User: A phenylalanine on a short helix sits in the site to be covered on this fused toxin protein.

The target is: QDPPRFCSLPAETGECRGRIPRFYYNSASKQCEQFFYSGCGGNANNFETKDQCHYTCVEKPGVCPPRPQQQGQEGKNCENDWKCPGQQKCCRYRGKTECKDAVFEKFASTTRTPTSIGSTPVGSSVPT

The starting minibinder is: MSEKERAIERLRRLGERAAREAKTERERRRIEEQTPIILESLRKGYLPANLFRFIRRLYGPYLSEEERRELEEIIEILKRYGKYGQ

Backbone model:
């Protein structure tokens, strides 16, 4: 599978007057770099965070799953997600890489510490 | 035809309308060049938030209020099918 084609587009500031820091994939350097976006126009090679750019243009979407229990496969290296079939990602485990199905769960959302006062969601525990 | 495929086709039509309403040939070409790239990403299940923001910026200026409402509806539908984790 190929990376999204919009990742090959140049960074475009657009024609408005803002100066909003954004990230784009620089295909020459093969990494995400910052540029200042005007606020309108441009193209889809334009991301709010470096992580979003990275997981869009450098790697396939989603995150690598936890390491499988019986891991230790040797000799199976992939250079990047685009060397993996389908929507699999090239995941690194203990110094080795291998293709795995991506995970799209929300378990990584900062952990759930809203803090807080804790009356609301915190109190309700969970088990139902 | 699935709900996702229907939403993508509706988006394609909105892109065509936006291109017809564009004020300059440069704007029209931008819409016409970017729309296939957008649709390809959506079909592959690649639905990052920046893509939806771009879609609004690309088409929105040339759509009526009713069409922009339809665009938001389409985006809402597509978000339900994007399991990419953020």
């Amino acid at each position: 599978q190929d990376p999204p084609r919009f990742c090959s587009l140049p960074a475009e500031t657009g024609e408005c007057r803002g100066r909003i820091p954004r990230f784009y994939y620089n295909s020459a350097s093969k990494q995400c770099e910052q540029f200042f976006y005007s606020g309108c126009g441009g193209n889809a090679n334009n991301f709010e965070t470096k992580d979003q750019c990275h997981y869009t243009c450098v790697e396939k979407p989603g995150v690598c799953p936890p390491r499988p229990q019986q891991q230790g496969q040797e000799g199976k290296n992939c250079e990047n997600d685009w060397k993996c079939p389908g929507q699999q990602k090239c995941c690194r485990y203990r110094g080795k890489t291998e293709c795995k199905d991506a995970v799209f769960e929300k378990f990584a959302s900062t952990t759930r510490t809203p803090t807080s006062i804790g009356s609301t969601p915190v109190g309700s525990s969970v088990p139902t | 035809m699935s709900e996702k495929e229907r939403a993508i086709e509706r988006l394609r039509r909105l892109g065509e309308r936006a291109a017809r309403e564009a004020k300059t040939e440069r704007e029209r070409r931008r819409i016409e060049e970017q729309t296939p790239i957008i649709l390809e990403s959506l079909r592959k299940g690649y639905l990052p938030a920046n893509l939806f923001r771009f879609i609004r910026r690309l088409y929105g200026p040339y759509l009526s209020e009713e069409e922009r409402r339809e665009l938001e509806e389409i985006i809402e539908i597509l978000k339900r099918y994007g399991k990419y984790g953020q």

How do they meet?

Reply: Every structure and effect on binding described here is computed, not measured. Binder Ile37, Ser41 and Leu51 surround that phenylalanine, target Phe6. Binder Asn50 and Phe54 lie along the target loop from Gly42 to Phe47, while binder Arg26, Arg30, Glu40 and Arg53 form salt bridges with target Glu15, Glu12, Arg5 and Glu48, respectively.

User: What does R53Y do?

Reply: Predicted binding is weaker, so the starting design remains the parent. Arg53, in binder helix 3, lies against target Glu48 and pairs with its charge. Tyrosine loses both interactions and only grazes target Arg22, and the binder shifts. A positive charge probably suits this spot.

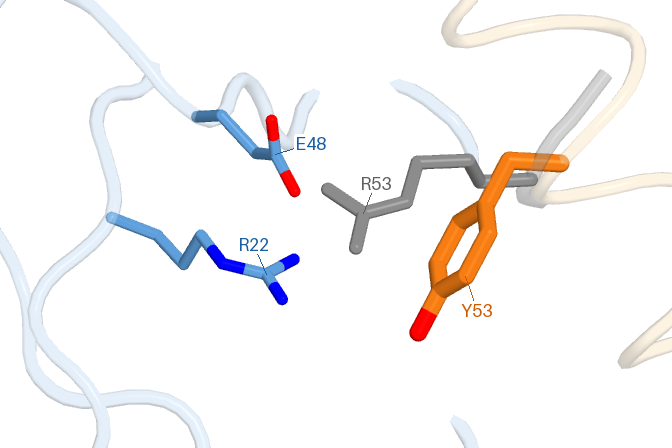
R53Y with target Arg22 and Glu48, showing the old side chain in gray, the new in orange and target residues in blue. Throughout, dashed lines are the polar contacts of just the one model drawn; some don't hold up in repeat predictions, and the text doesn't count them.

User: And E40V/P48Y/L51K/G85H?

Reply: This mutant scores far below the parent and has no reliable placement. In the parent, Glu40, Pro48 and Leu51 touch target Arg5, Thr56 and Phe6, respectively, while Gly85 has no lasting contact. Losing a salt bridge or putting a charge in a hydrophobic patch could hurt, but the edits cannot be separated.

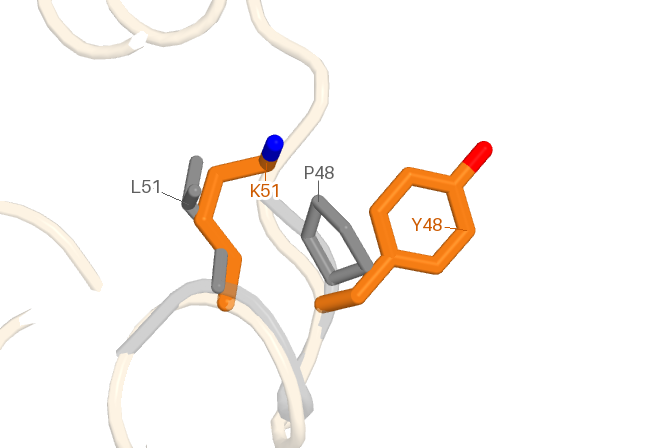
L51K and P48Y, with the parent superposed on the mutant.

User: What about F54H?

Reply: The predicted effect is positive, and this becomes the parent. In binder helix 3, phenylalanine covers target Gly42, Asn43 and Ala44; histidine keeps the latter two. Binder Gln34 gains a hydrogen bond to the target Gly42 backbone, and binder Arg30 a salt bridge to target Glu15. A smaller, polar ring may better suit this loop's backbone groups.

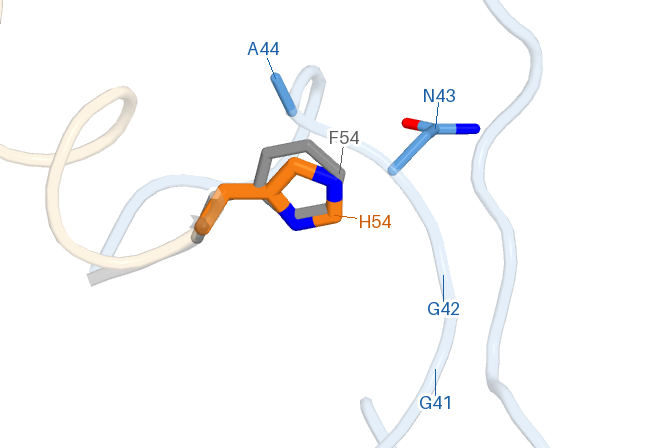
F54H with target Gly41, Gly42, Asn43 and Ala44.

User: How does M1Q/E25P/Y59F/R69K fare?

Reply: It probably scores below the parent and is dropped. None of these positions steadily touches the target, before or after. The binder shifts and trades contacts elsewhere, which offers no clear explanation.

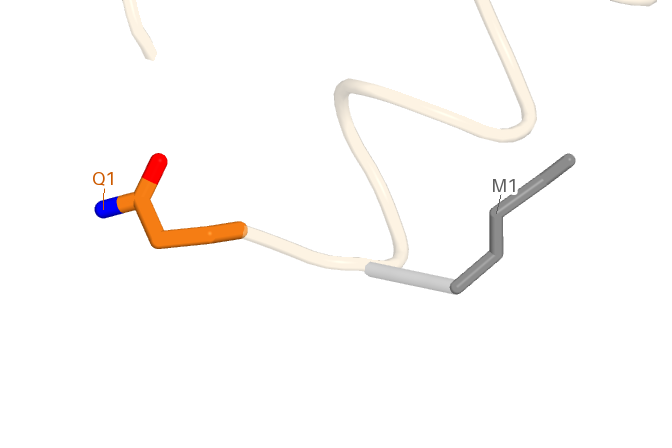
M1Q, with the parent superposed on the mutant.

User: What happens with P36E?

Reply: Predicted binding is about the same, so the parent stays. Pro36, in binder helix 2, has no stable target contact. Glutamate brushes target Arg5 but forms no salt bridge despite the opposite charges.

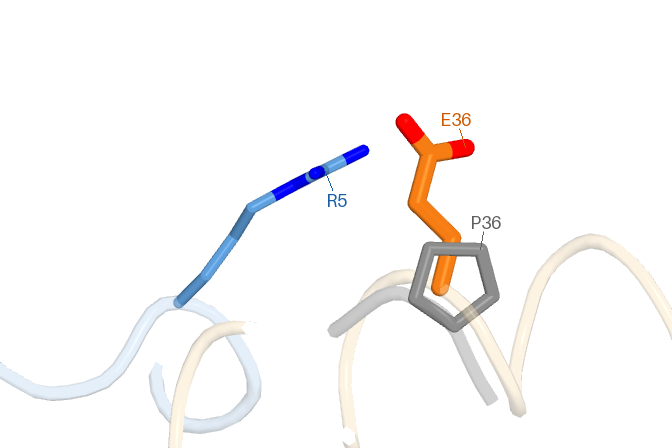
P36E with target Arg5.

User: And R30Y/Q34N/E40W/Y46F?

Reply: It is expected to reduce affinity greatly, and no dependable pose emerges. The edits remove the charges that pair with target Glu12, Glu15 and Arg5, shorten the side chain reaching target Gly42, and strip the hydroxyl from the ring against target Pro4. Any of these could contribute.

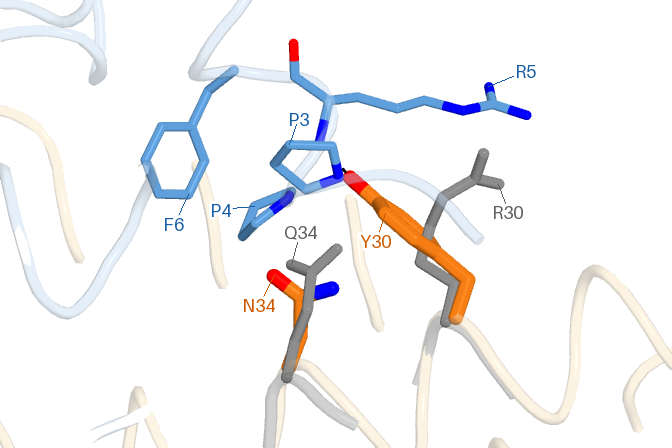
R30Y and Q34N with target Pro3, Pro4, Arg5 and Phe6, the parent superposed on the mutant.

User: What does P48T do?

Reply: The predicted effect is neutral, and the parent is retained. Pro48, in a binder loop, rests on target Thr56, whereas threonine has no consistent partner. That contact seems dispensable.

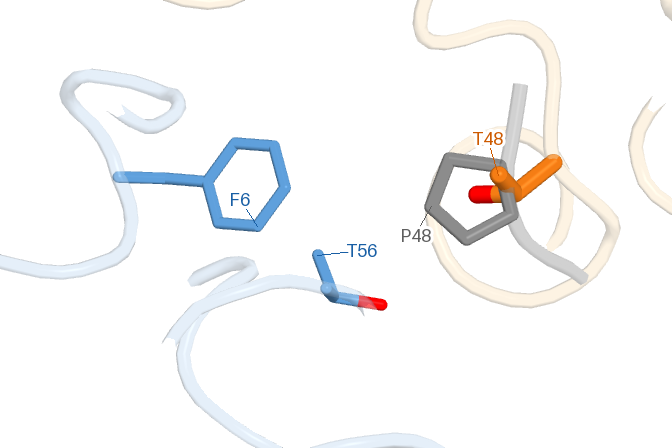
P48T with target Phe6 and Thr56.

User: How about I37A/Y46R/H54N/Y84F?

Reply: This is computed to be very unfavorable, with no trustworthy pose. The parent's Ile37 fits against target Arg5, Phe6 and Leu9, a surface alanine is probably too small to cover. The other edits alter the rings touching target Pro4, Asn43 and Pro61, so the loss cannot be assigned to one position.

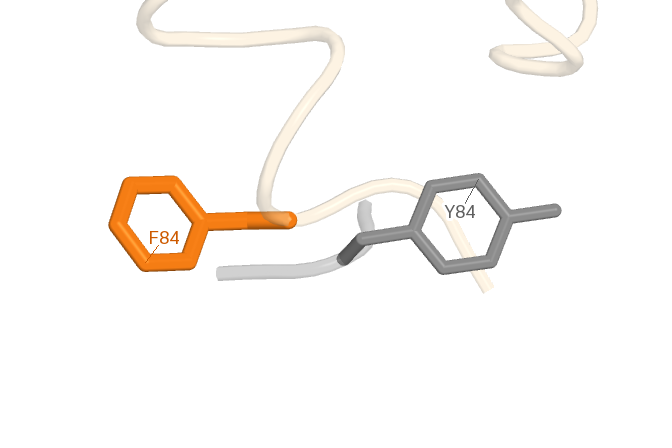
Y84F, with the parent superposed on the mutant.

User: And N50T?

Reply: It scores about level with the parent and is not kept. Asn50, in binder helix 3, hydrogen-bonds to the backbone of target Ala44 and Asn46 and touches target Phe47. Threonine gives up those bonds, keeps Phe47 and adds target Gln52. New contacts in the shifted pose may compensate.

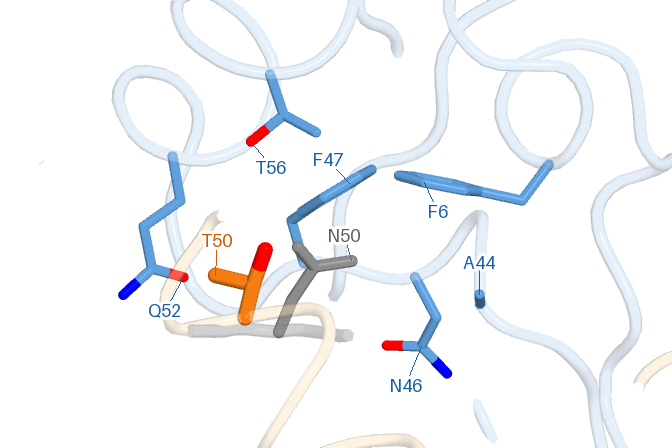
N50T with target Phe6, Ala44, Asn46, Phe47, Gln52 and Thr56.

User: What about R30Y/H54Q/R57Y/K83H?

Reply: Predicted binding is far weaker, and the binder's placement is uncertain. Replacing binder Arg57 removes a like charge near target Arg22, but also the side chain bonding to the target Gly39 backbone. Binder Arg30 loses its charge too, and the partners of target Asn43, Ala44 and Gln87 change. No single cause is isolated.

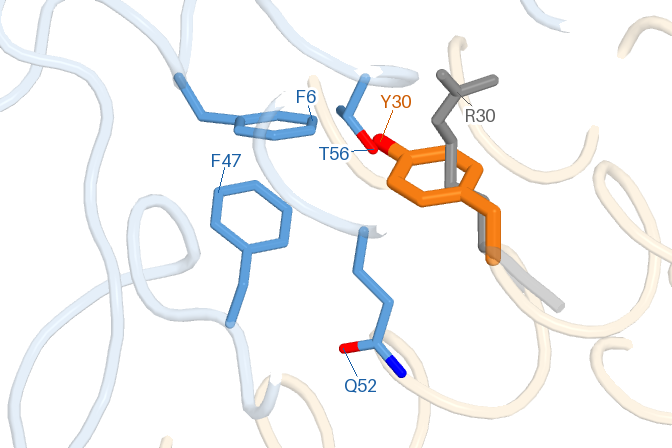
R30Y with target Phe6, Phe47, Gln52 and Thr56, the parent superposed on the mutant.

User: How does N50V compare?

Reply: The predicted effect is probably negative, so binder Asn50 stays. Like threonine, valine keeps target Phe47 and loses both backbone hydrogen bonds, so that loss alone is no explanation. The two are similar in shape, suggesting that some polarity helps beside this loop.

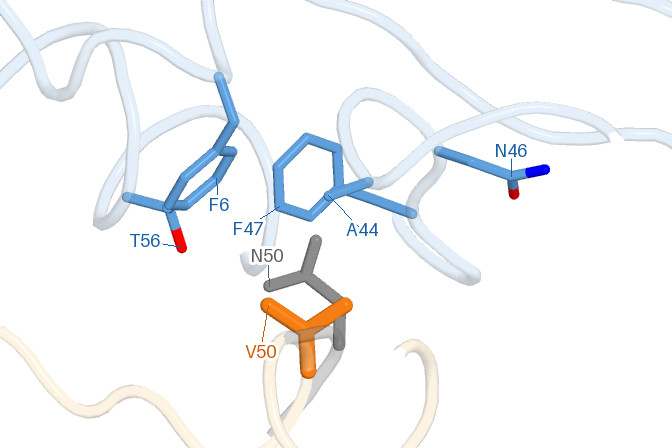
N50V with target Phe6, Ala44, Asn46, Phe47 and Thr56.

User: And M1Q/P36E/P48T/Y59F?

Reply: This mutant scores slightly above the parent and replaces it. Binder Thr48 lightly touches target Phe6 and Thr56, where proline rested on Thr56; the other three positions have no lasting contact. As the pose shifts, binder Asn50 gains target Phe6 but loses its bond to target Asn46, and both salt bridges to target Glu15 disappear. P36E and P48T are each neutral alone, and the source of the gain is unclear.

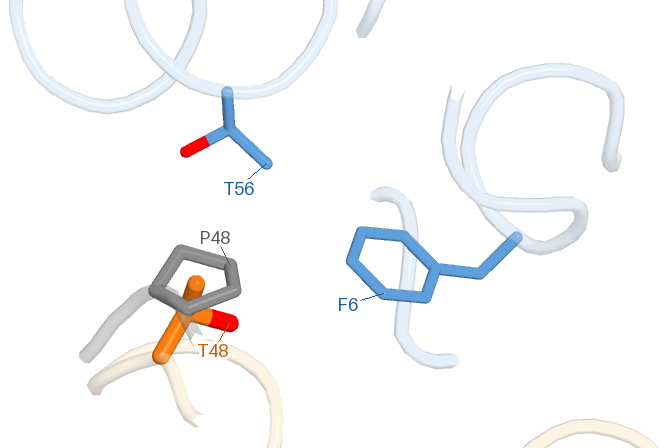
P48T with target Phe6 and Thr56.

User: What does the reversal Q1M do?

Reply: Predicted binding is essentially unchanged, so binder Gln1 stays. Neither residue holds a target contact at this terminus, suggesting that M1Q contributes little to the preceding gain.

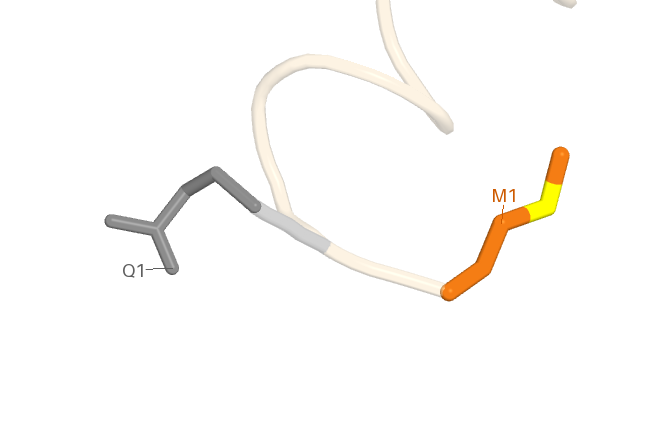
Q1M, with the parent superposed on the mutant.

User: What about A49P?

Reply: It is expected to enhance affinity slightly and is carried forward. Neither residue steadily touches the target, so contacts do not explain this. Proline restricts the backbone and might steady the start of binder helix 3.

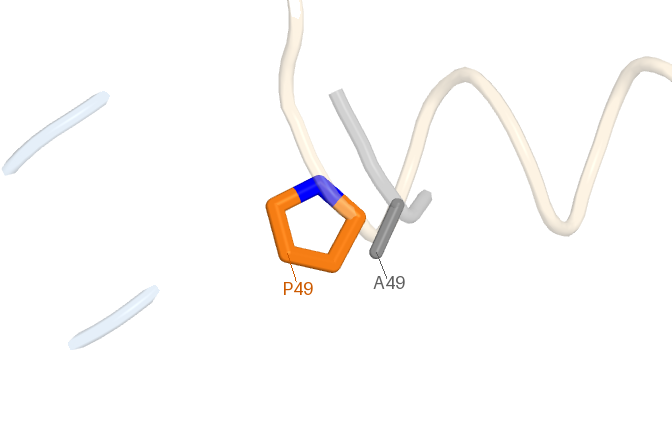
A49P on the binder.

User: And I37E/Y46H/H54K/K83Y?

Reply: The predicted effect is strongly negative, with no reliable pose, and the parent stands. I37E puts a charge where isoleucine meets target Phe6 and Leu9. Y46H replaces a tyrosine that hydrogen-bonds to target Gln1 and the Asp2 backbone and lies against target Pro4 and Trp82. H54K replaces the ring on target Asn43 and Ala44, while binder Lys83 has no regular partner to lose. Their individual costs are unknown.

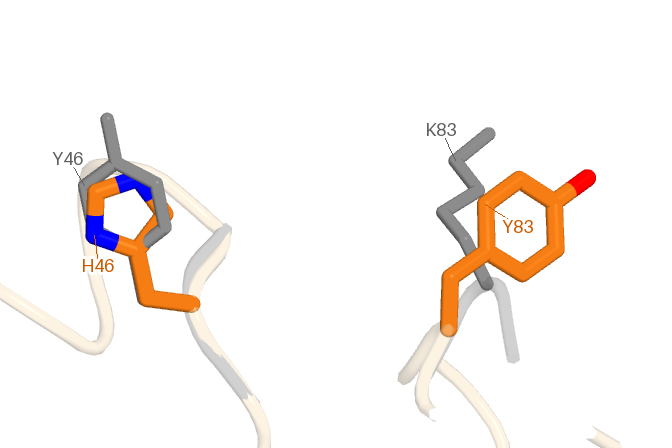
Y46H and K83Y, with the parent superposed on the mutant.

User: Which design comes out best overall?

Reply: The one carrying M1Q/P36E/P48T/A49P/F54H/Y59F: QSEKERAIERLRRLGERAAREAKTERERRRIEEQTEIILESLRKGYLTPNLFRHIRRLFGPYLSEEERRELEEIIEILKRYGKYGQ

Its predicted binding is far stronger than the starting design's, and its modelled interface is moderately confident.

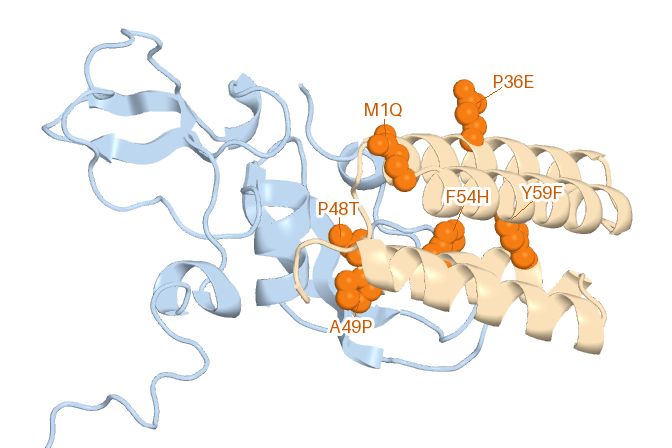
The final complex, with the target pale blue, the binder pale orange and side chains that differ from the start as orange spheres.

User: What does this target want from a binder?

Reply: The predictions favor hydrophobic binder Ile37 and Leu51, with small Ser41, around target Phe6. Nearby, binder Arg30, Glu40 and Arg53 complement the charges of target Glu12, Arg5 and Glu48. Binder Tyr46 offers a ring and hydrogen bonds to the target's N-terminus, and binder Tyr84 covers target Pro61 and Phe104. Of these, only Arg53 is edited alone; the case for the rest comes from contacts and combined edits.

Along the target loop from Asn43 to Phe47, the predictions favor histidine over phenylalanine at binder position 54, and probably a small polar residue, asparagine or threonine, at 50. Proline at 49 helps slightly without direct contact. They disfavor tyrosine at 53, and combinations that remove the salt bridges or put charged or smaller side chains in place of the hydrophobic ones around target Phe6.